Engineer: The target is the sigma 54 modulation protein / S30EA ribosomal protein from Thermomonosporaceae, or possibly one domain of it. The site is a mostly helical surface with a short stretch of loop, and the binder is an antibody Fv.

The target sequence is: MSHQQAPLPAIRVTVSKQVAPEDVDRAREVIIRVLAHAPDPVLSVHLTLGVLADPAVPNPAMVSVRVDLNGRPVNAHAAGPVMPHAVALTGERLRNRLEHMSRDRRARRGHHHATAFEEADR

The starting design is: VH: QVQLVQSGAEVKKPGASVKVSCKASGYTSTDSYNHWVRQAPGQGLEWMGRISHRSGSTKYAPRLQDRVTMTRDTSTSTVYMELSSLRSEDTAVYYCAREEHYALAYWGQGTTVTVSS VL: DVVMTQSPLSLPVTLGQPASISCKSSQSLSYSDDLGFLNWFQQRPGQSPRRLIYHVSRRDSGVPDRFSGSGSGTDFTLKISRVEAEDVGVYYCMQSKHFPPTFGQGTRLEIK

The predicted pose of the binder on its target:
Amino acid sequence: MSHQQAPLPAIRVTVSKQVAPEDVDRAREVIIRVLAHAPDPVLSVHLTLGVLADPAVPNPAMVSVRVDLNGRPVNAHAAGPVMPHAVALTGERLRNRLEHMSRDRRARRGHHHATAFEEADR
Amino acid sequence: QVQLVQSGAEVKKPGASVKVSCKASGYTSTDSYNHWVRQAPGQGLEWMGRISHRSGSTKYAPRLQDRVTMTRDTSTSTVYMELSSLRSEDTAVYYCAREEHYALAYWGQGTTVTVSS
Amino acid sequence: DVVMTQSPLSLPVTLGQPASISCKSSQSLSYSDDLGFLNWFQQRPGQSPRRLIYHVSRRDSGVPDRFSGSGSGTDFTLKISRVEAEDVGVYYCMQSKHFPPTFGQGTRLEIK
């Protein structure tokens, strides 16, 4: 079964003043490319980038992404010593989440009928 | 799908300049970087520089920074690379490439530039 | 600049046999979590380079699963589990952690 990818919504970006515009541009592109393989329609994307001011923190670059995947929240985040590392790691974590969801959907195709036992699990 | 179409082959004399264009289609975002990489005959790949399509910000390979200039035209989704003071060792195929995941995901067809020695 | 050293430079292979290409960098391409900015490209005869792998081991869309990447730090490997005729070409590693980005010298894969 193939899915049709609707155009992604504009990515909402929240940044601290310490984040270079170059890093924001690269982060958008990473997230766009990961979401191109999403198993369901993407309704919203919120990308947060920041640098912690505390010099004792070894991984001060922080990236977070929140995705509304057809009503289901999907999140990924990472920290790194520099922004390119945190961005790349966040992208890999988001991709891993999406891949697990795709496998879970295929595994559950034979169980479309809800039963009392399945409802109780919820 | 991203497609990158480059301008045609050029033959130049030593001391001249060349300007190669690279037009993107099939992708509407201007958030990514375009890179230029060259390959001399029978040789490997040499990174020349990159330009942000959005801001026009550039970074060049240190060995070329005095001779290379990269520009863009956002209205046509086109980037340009100009190399001046050409020498015979600048004879190469010049590729544009578009960045994805911090690496060169999509490549143009290449533009052959021949500089007679 | 970071020096990327590939071996072998020439790799004759029998169809259906495995192939392995080494790429070593003069500086670490990883952080503490083994995420690395090491990429692999294939250039078939007469064609532009094509990205095969990014982030050490992540295959690009459309790249057959007989291609795999591994490694960390300064030592990286591209493997082809069973070589096919269309795999003929030159393979390049590239680092994108340190400025400027740099390529290995290439490994020419040929069918014997």
């Amino acid at each position: 079964m193939s899915h049709q990818q609707a155009p992604l919504p504009a990515i909402r970006v929240t940044v601290s003043k310490q984040v270079a515009p170059e890093d924001v541009d690269r982060a958008r592109e990473v997230i766009i490319r990961v979401l191109a393989h999403a198993p369901d329609p993407v309704l919203s994307v919120h990308l947060t980038l920041g640098v912690l001011a505390d010099p004792a923190v070894p991984n001060p670059a922080m990236v977070s992404v929140r995705v509304d995947l057809n009503g289901r929240p999907v999140n990924a985040h990472a920290a790194g010593p520099v922004m390119p590392h945190a961005v790349a790691l966040t992208g890999e974590r988001l991709r891993n989440r999406l891949e697990h969801m795709s496998r879970d959907r295929r595994a559950r195709r034979g169980h479309h009928h809800a039963t009392a036992f399945e409802e109780a699990d919820r | 799908q991203v497609q990158l179409v480059q301008s045609g082959a050029e033959v130049k004399k030593p001391g001249a300049s060349v300007k190669v264009s690279c037009k993107a289609s099939g992708y509407t975002s201007t958030d990514s970087y375009n890179h230029w990489v060259r390959q001399a005959p029978g040789q490997g790949l040499e990174w020349m520089g990159r330009i942000s399509h959005r801001s026009g910000s550039t970074k060049y390979a240190p060995r070329l920074q005095d001779r290379v200039t990269m520009t863009r035209d956002t209205s046509t989704s086109t980037v340009y690379m100009e190399l001046s003071s050409l020498r015979s060792e600048d004879t190469a195929v010049y590729y544009c490439a578009r960045e994805e995941h911090y690496a060169l995901a999509y490549w143009g067809q290449g533009t052959t530039v021949t500089v007679s020695s | 600049d970071v020096v990327m050293t590939q071996s072998p430079l020439s790799l004759p292979v029998t169809l259906g046999q495995p192939a392995s290409i080494s790429c070593k960098s003069s500086q670490s391409l990883s952080y503490s979590d083994d995420l690395g900015f090491l990429n692999w490209f294939q250039q078939r005869p007469g064609q532009s380079p094509r990205r095969l792998i990014y982030h050490v081991s992540r295959r690009d869309s459309g790249v057959p699963d007989r291609f795999s990447g591994s490694g960390s730090g300064t030592d990286f490997t591209l493997k082809i589990s069973r070589v096919e005729a269309e795999d003929v070409g030159v393979y390049y590693c590239m680092q994108s952690k340190h400025f400027p980005p740099t390529f290995g010298q290439g490994t020419r894969l040929e069918i014997k």

Analyst: Structures and binding changes alike come from a computed assessment of each variant's interface, not from measurement. HC and LC mark the binder's heavy and light chains, each numbered sequentially. The starting design has no reliably predicted position on the target.

Engineer: How would HC His101→Tyr, in CDR-H3, change the interaction with the target?

Analyst: The histidine's contacts are unknown, but the mutation is predicted to strengthen binding greatly, and this variant becomes the running best. HC Tyr101 lies against target Val30, Arg33 and Val34, hydrogen bonds to target Arg95, and makes a backbone hydrogen bond to target Glu29. The larger ring probably covers the nonpolar patch while its hydroxyl reaches a polar partner.

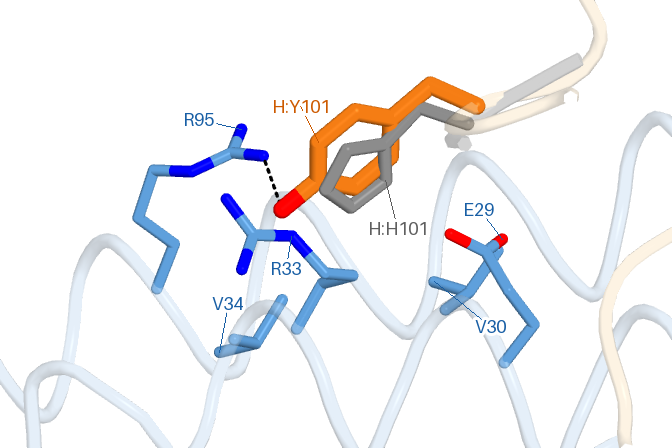
HC His101→Tyr, with the old side chain gray, the new one orange, and target Glu29, Val30, Arg33, Val34 and Arg95 blue. Dashes in these pictures mark polar contacts in a single prediction; the text goes by what most predictions agree on, which may be fewer bonds.

Engineer: LC Lys97, in CDR-L3, has no stable contact. Does LC Lys97→Leu improve recognition of the target?

Analyst: Yes, predicted recognition improves, and the mutation is kept. The leucine rests on target Pro84 and His85, whose rings likely suit a nonpolar neighbour better than a charged one. Elsewhere, HC Tyr33 gains a hydrogen bond to target Asp25, while LC Tyr54 loses one to target Arg95.

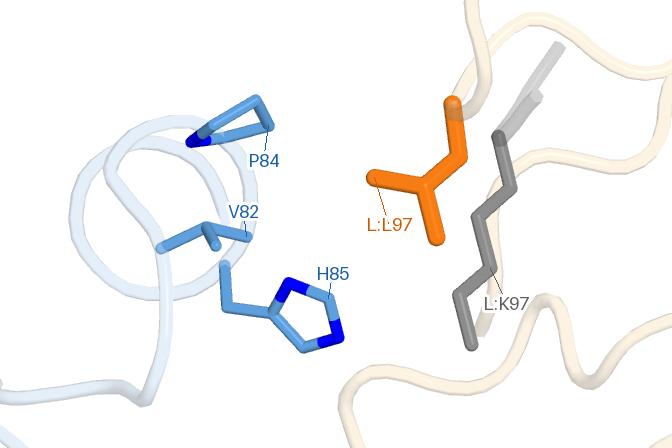
LC Lys97→Leu beside target Val82, Pro84 and His85.

Engineer: HC Glu100, in CDR-H3, forms a salt bridge with target Arg33 but also touches the like-charged target Glu29. Is HC Glu100→Gln favourable or unfavourable for binding?

Analyst: Strongly unfavourable in the prediction, so glutamate stays. The binder can no longer be placed with confidence. Glutamine has a similar size but no charge, which suggests that attraction to the arginine outweighs any repulsion nearby.

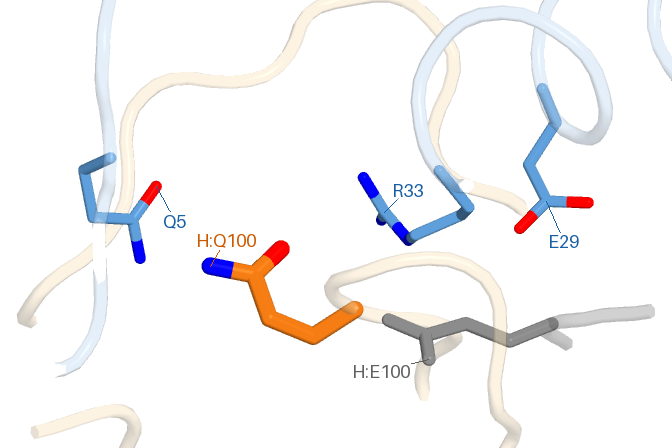
HC Glu100→Gln laid onto the earlier pose, with target Gln5, Glu29 and Arg33.

Engineer: HC Arg50, in CDR-H2, pairs with target Glu22 close to target Arg26. HC Tyr102, in CDR-H3, contacts target Arg26, Val30, Pro84 and Val87. Does HC Arg50→Asp + HC Tyr102→Asp improve binding, or is it a liability?

Analyst: It's a severe predicted liability and is dropped. No dependable pose remains. One aspartate would face an acidic residue and the other would put charge on a largely nonpolar patch, so either could be responsible.

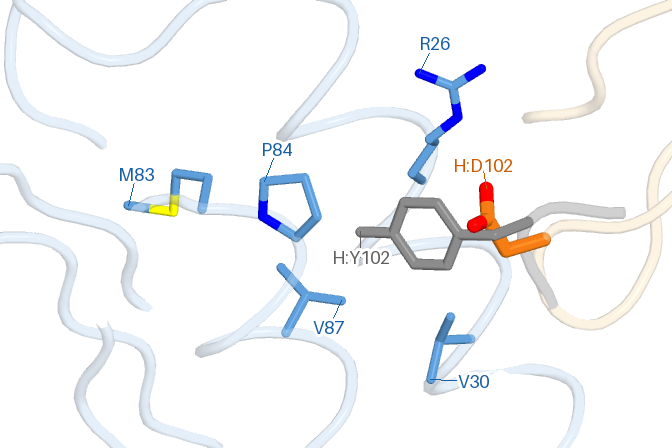
HC Tyr102→Asp laid onto the earlier pose, with target Arg26, Val30, Met83, Pro84 and Val87.

Engineer: HC His53, in CDR-H2, has no lasting contact, and LC Leu35, in CDR-L1, touches target Glu92. How would HC His53→Pro + LC Leu35→Ile change the interaction?

Analyst: It is expected to strengthen it, and both mutations join the running best. The isoleucine reaches target Ala88 and Leu89 as well as Glu92, and LC Tyr54 regains its bond to target Arg95. The proline makes no steady contact. Isoleucine's branching may fit the helix better, and proline may stiffen its loop, but this step cannot separate them.

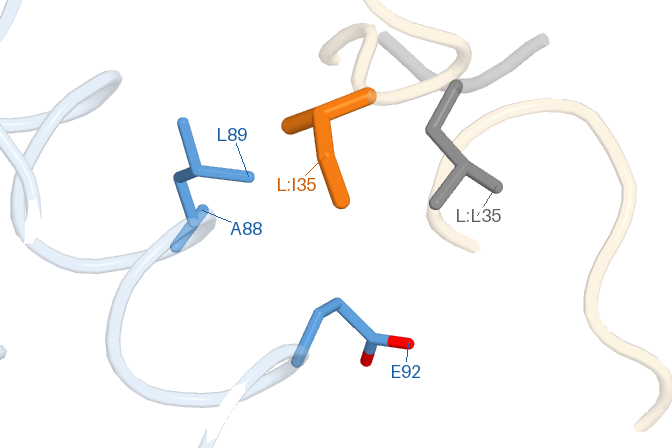
LC Leu35→Ile beside target Ala88, Leu89 and Glu92.

Engineer: LC Phe37, in CDR-L1, sits against target Pro84, His85 and Ala88. Does LC Phe37→Tyr confer improved recognition?

Analyst: No, predicted recognition worsens sharply, and phenylalanine stays. The variant has no trustworthy pose. Only a hydroxyl is added, so this spot probably lacks the room or the hydrogen bond partner for it.

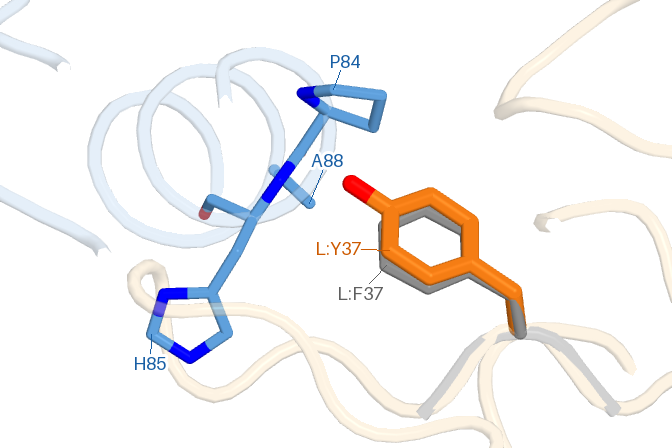
LC Phe37→Tyr laid onto the earlier pose, with target Pro84, His85 and Ala88.

Engineer: HC Tyr101 covers target Val30, Arg33 and Val34 and bonds to target Arg95, while LC Leu97 now rests on target Pro84. Is HC Tyr101→Ser + LC Leu97→Ile favourable or unfavourable?

Analyst: Highly unfavourable as modelled, so neither is kept. The serine retains only the backbone bond to target Glu29, and the isoleucine just grazes target Pro84. Losing the aromatic ring is a plausible cause, though the looser light chain contact may contribute.

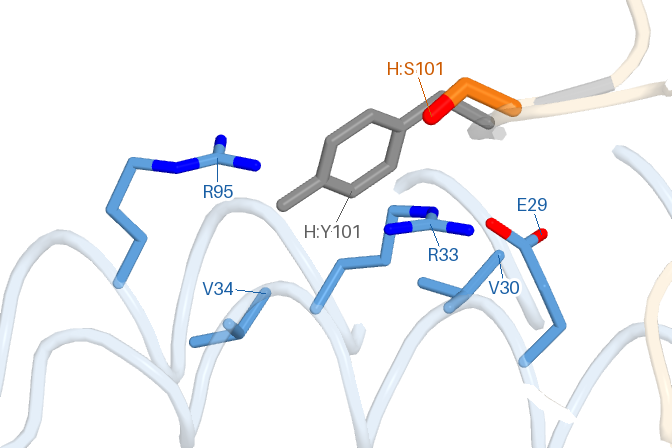
HC Tyr101→Ser with target Glu29, Val30, Arg33, Val34 and Arg95.

Engineer: HC Ser29 and HC Asn34, in CDR-H1, make no consistent contact. Does HC Ser29→Phe + HC Asn34→Met improve binding, or is it a liability?

Analyst: Neither; it's predicted to be neutral, and the running best stands. Neither new side chain engages the target, which probably explains the result, although a little packing is lost elsewhere.

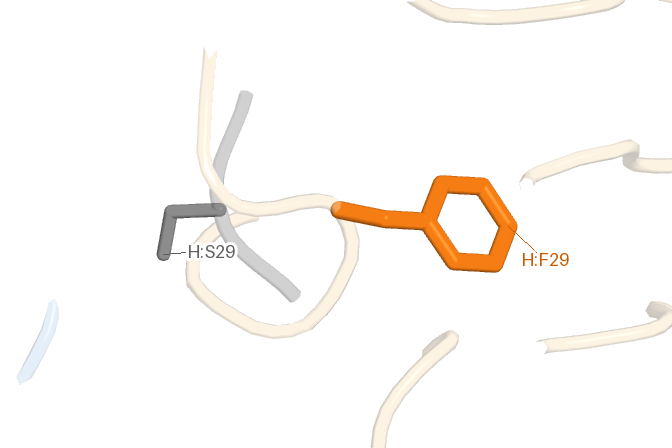
HC Ser29→Phe, with no target residue near enough to draw.

Engineer: LC Ser32, in CDR-L1, only brushes target His85. How would LC Ser32→Asp change the interaction?

Analyst: It likely wouldn't change it, by the prediction, and is not carried forward. The aspartate finds no steady partner. Hydrogen bonds appear from LC Asp33 to target His85 and from HC Tyr27 to target Arg33, but bring no evident benefit.

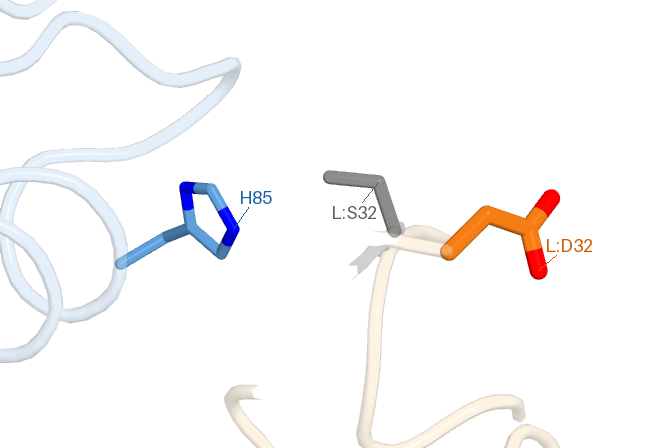
LC Ser32→Asp near target His85.

Engineer: In CDR-H1, HC Asp31 touches target Arg28 and Ile32. HC Tyr33 lies along target Glu22, Asp25 and Arg26, hydrogen bonding to that aspartate. Does HC Asp31→Ile + HC Tyr33→Ile improve recognition?

Analyst: No, computed recognition worsens, and the pair is set aside. HC Ile31 keeps only target Ile32, and HC Ile33 only target Arg26. CDR-H2 serines pick up bonds to target Asp25, but both CDR-H3 tyrosines lose some packing. This charged stretch seems to suit polar side chains, though neither mutation is isolated.

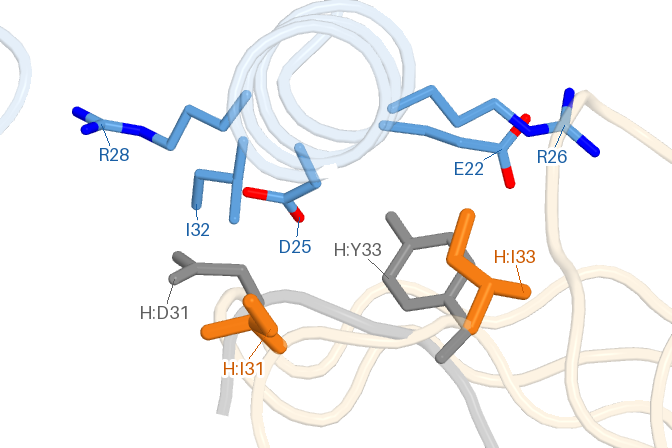
HC Asp31→Ile + HC Tyr33→Ile with target Glu22, Asp25, Arg26, Arg28 and Ile32.

Engineer: LC Arg58, in CDR-L2, forms a salt bridge with target Glu92 and leans on target Arg95 despite their like charges. Is LC Arg58→Lys favourable or unfavourable?

Analyst: Neither; it looks neutral in the prediction, so arginine stays. Lysine keeps the salt bridge and gives up the packing against target Arg95, suggesting that positive charge matters more here than exact shape.

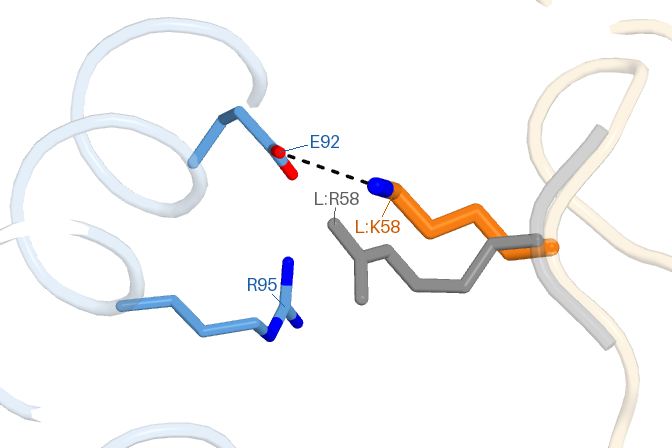
LC Arg58→Lys beside target Glu92 and Arg95.

Engineer: HC Tyr102 spans target Arg26, Val30, Pro84 and Val87. Does HC Tyr102→Val improve binding, or is it a liability?

Analyst: It's a major liability for predicted binding, and tyrosine stays. The pose shifts, the valine touches only target Pro84 and His85, and CDR-H1 loses contacts while CDR-H2 gains some. Valine is probably too short to bridge the two helices as the ring does.

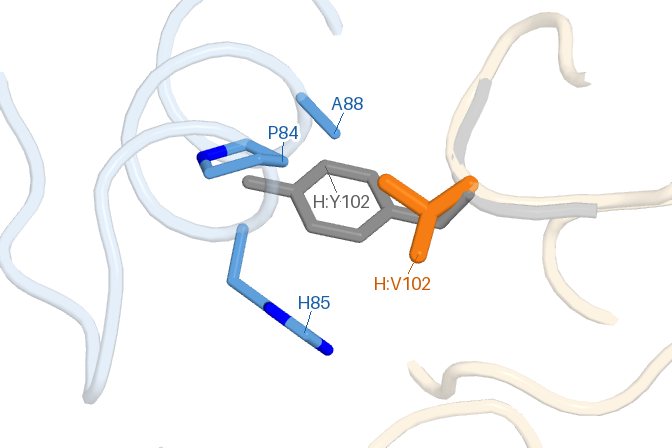
HC Tyr102→Val, with the old binder laid onto the new pose, beside target Pro84, His85 and Ala88.

Engineer: HC Ser32, in CDR-H1, scarcely reaches target Glu29. How would HC Ser32→His change the interaction?

Analyst: No real change is predicted, and serine is retained. The histidine settles against target Glu29 and Arg33. CDR-H3 already engages both, so further contact may add little.

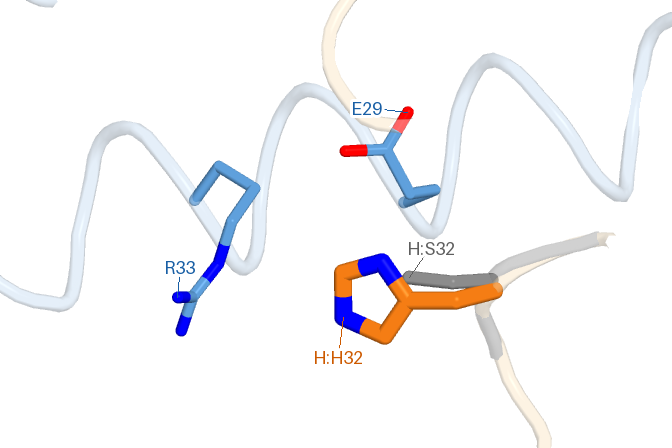
HC Ser32→His beside target Glu29 and Arg33.

Engineer: HC Arg54, in CDR-H2, sits near the like-charged target Arg28. Does HC Arg54→Asp confer improved recognition?

Analyst: No; modelled recognition is essentially unaffected, and the running best stands. The like-charge pairing disappears, but the aspartate makes no stable contact. The position may be too exposed to solvent for its charge to matter.

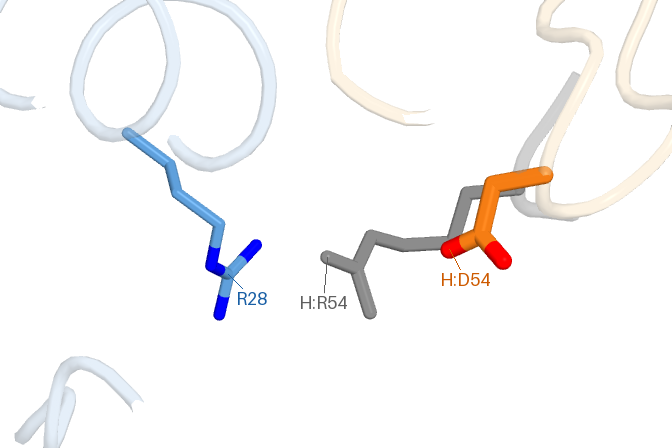
HC Arg54→Asp near target Arg28.

Engineer: HC Asp31 contacts target Arg28 and Ile32, and LC Arg58 engages target Glu92 and Arg95. Is HC Asp31→Gln + LC Arg58→Trp favourable or unfavourable?

Analyst: Very unfavourable by the prediction, and both are dropped. The glutamine keeps the old contacts, touches target Glu29 and bonds to the backbone of target Asp25. The tryptophan lies against target Glu92 without a salt bridge, and the CDR-H3 tyrosines lose some packing. A cost from the lost positive charge would fit the neutral lysine result, but either mutation could contribute.

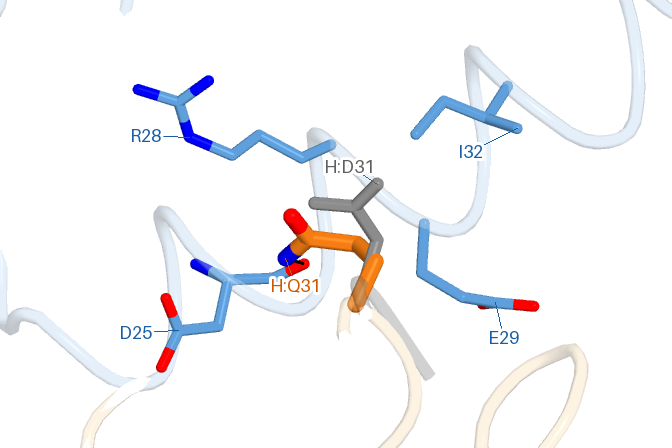
HC Asp31→Gln with target Asp25, Arg28, Glu29 and Ile32.

Engineer: LC Tyr54, in the framework, hydrogen bonds to target Arg95. Does LC Tyr54→Glu improve binding, or is it a liability?

Analyst: It's a predicted liability and is not kept. The glutamate forms a salt bridge with target Arg33, while HC Tyr101 trades its packing on target Val34 and its bond to target Arg95 for bonds to target Ala88 and Glu92. Disturbing that tyrosine may cost more than the new bridge returns.

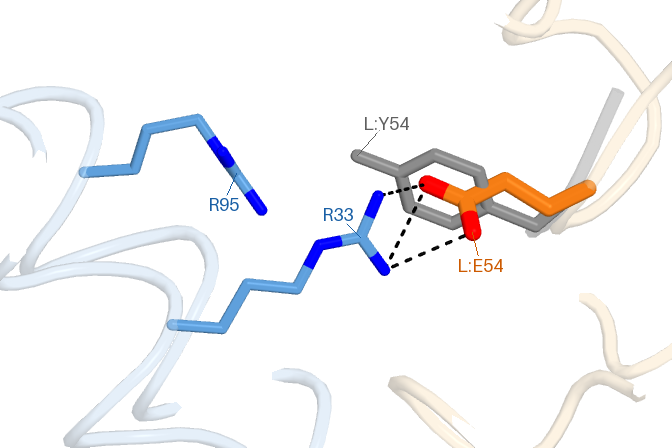
LC Tyr54→Glu with target Arg33 and Arg95.

Engineer: HC Glu100 lies against target Arg33 and forms a salt bridge with it. How would HC Glu100→Asp change the interaction?

Analyst: It is expected to weaken it, so glutamate stays. The bridge survives, but the shorter side chain holds its charge near target Glu29, and LC Tyr54 loses its bond to target Arg95. Taken with the larger loss for glutamine, this suggests that charge matters most and reach also counts.

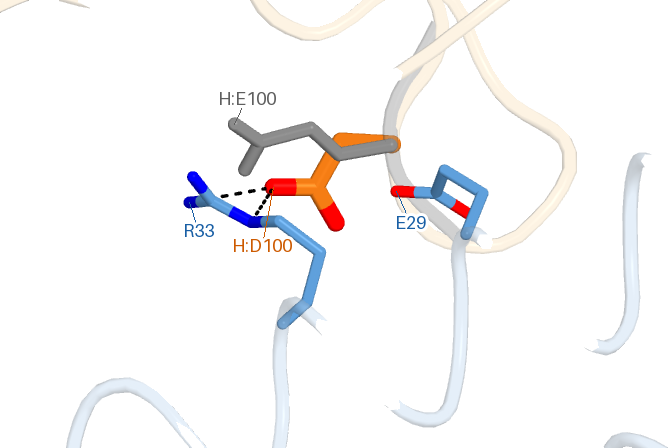
HC Glu100→Asp beside target Glu29 and Arg33.

Engineer: Which design is best overall?

Analyst: The one carrying HC His101→Tyr + HC His53→Pro + LC Leu35→Ile + LC Lys97→Leu. Its interface is confidently modelled, and its predicted binding is far better than the start's.

Its sequence is: VH: QVQLVQSGAEVKKPGASVKVSCKASGYTSTDSYNHWVRQAPGQGLEWMGRISPRSGSTKYAPRLQDRVTMTRDTSTSTVYMELSSLRSEDTAVYYCAREEYYALAYWGQGTTVTVSS VL: DVVMTQSPLSLPVTLGQPASISCKSSQSLSYSDDIGFLNWFQQRPGQSPRRLIYHVSRRDSGVPDRFSGSGSGTDFTLKISRVEAEDVGVYYCMQSLHFPPTFGQGTRLEIK

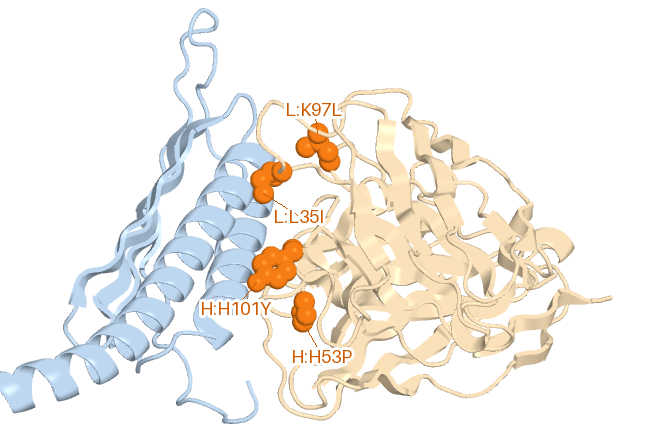
The whole final complex, with the target pale blue, the binder pale orange, and side chains that differ from the start as orange spheres.

Engineer: What does this target want from a binder?

Analyst: The predictions favour large aromatic side chains at the centre: HC Tyr101 over target Val30, Arg33 and Val34, and HC Tyr102 bridging to target Pro84 and Val87. Beside them, they favour nonpolar LC Phe37 and LC Leu97 around target Pro84, and possibly LC Ile35 on target Ala88 and Leu89.

Around that core they favour matched charges, with glutamate at HC position 100 for target Arg33 and arginine or lysine at LC position 58 for target Glu92. In the modelled complex, HC Arg50 and HC Lys59 also pair with target Glu22, and HC Glu99 with target Arg26, while HC Tyr33 and LC Tyr54 supply hydrogen bonds.

They argue against shrinking the central tyrosines, adding a hydroxyl to LC Phe37, neutralising or shortening HC Glu100, and making LC Tyr54 acidic. Extra contacts at the rim do not by themselves improve predicted binding.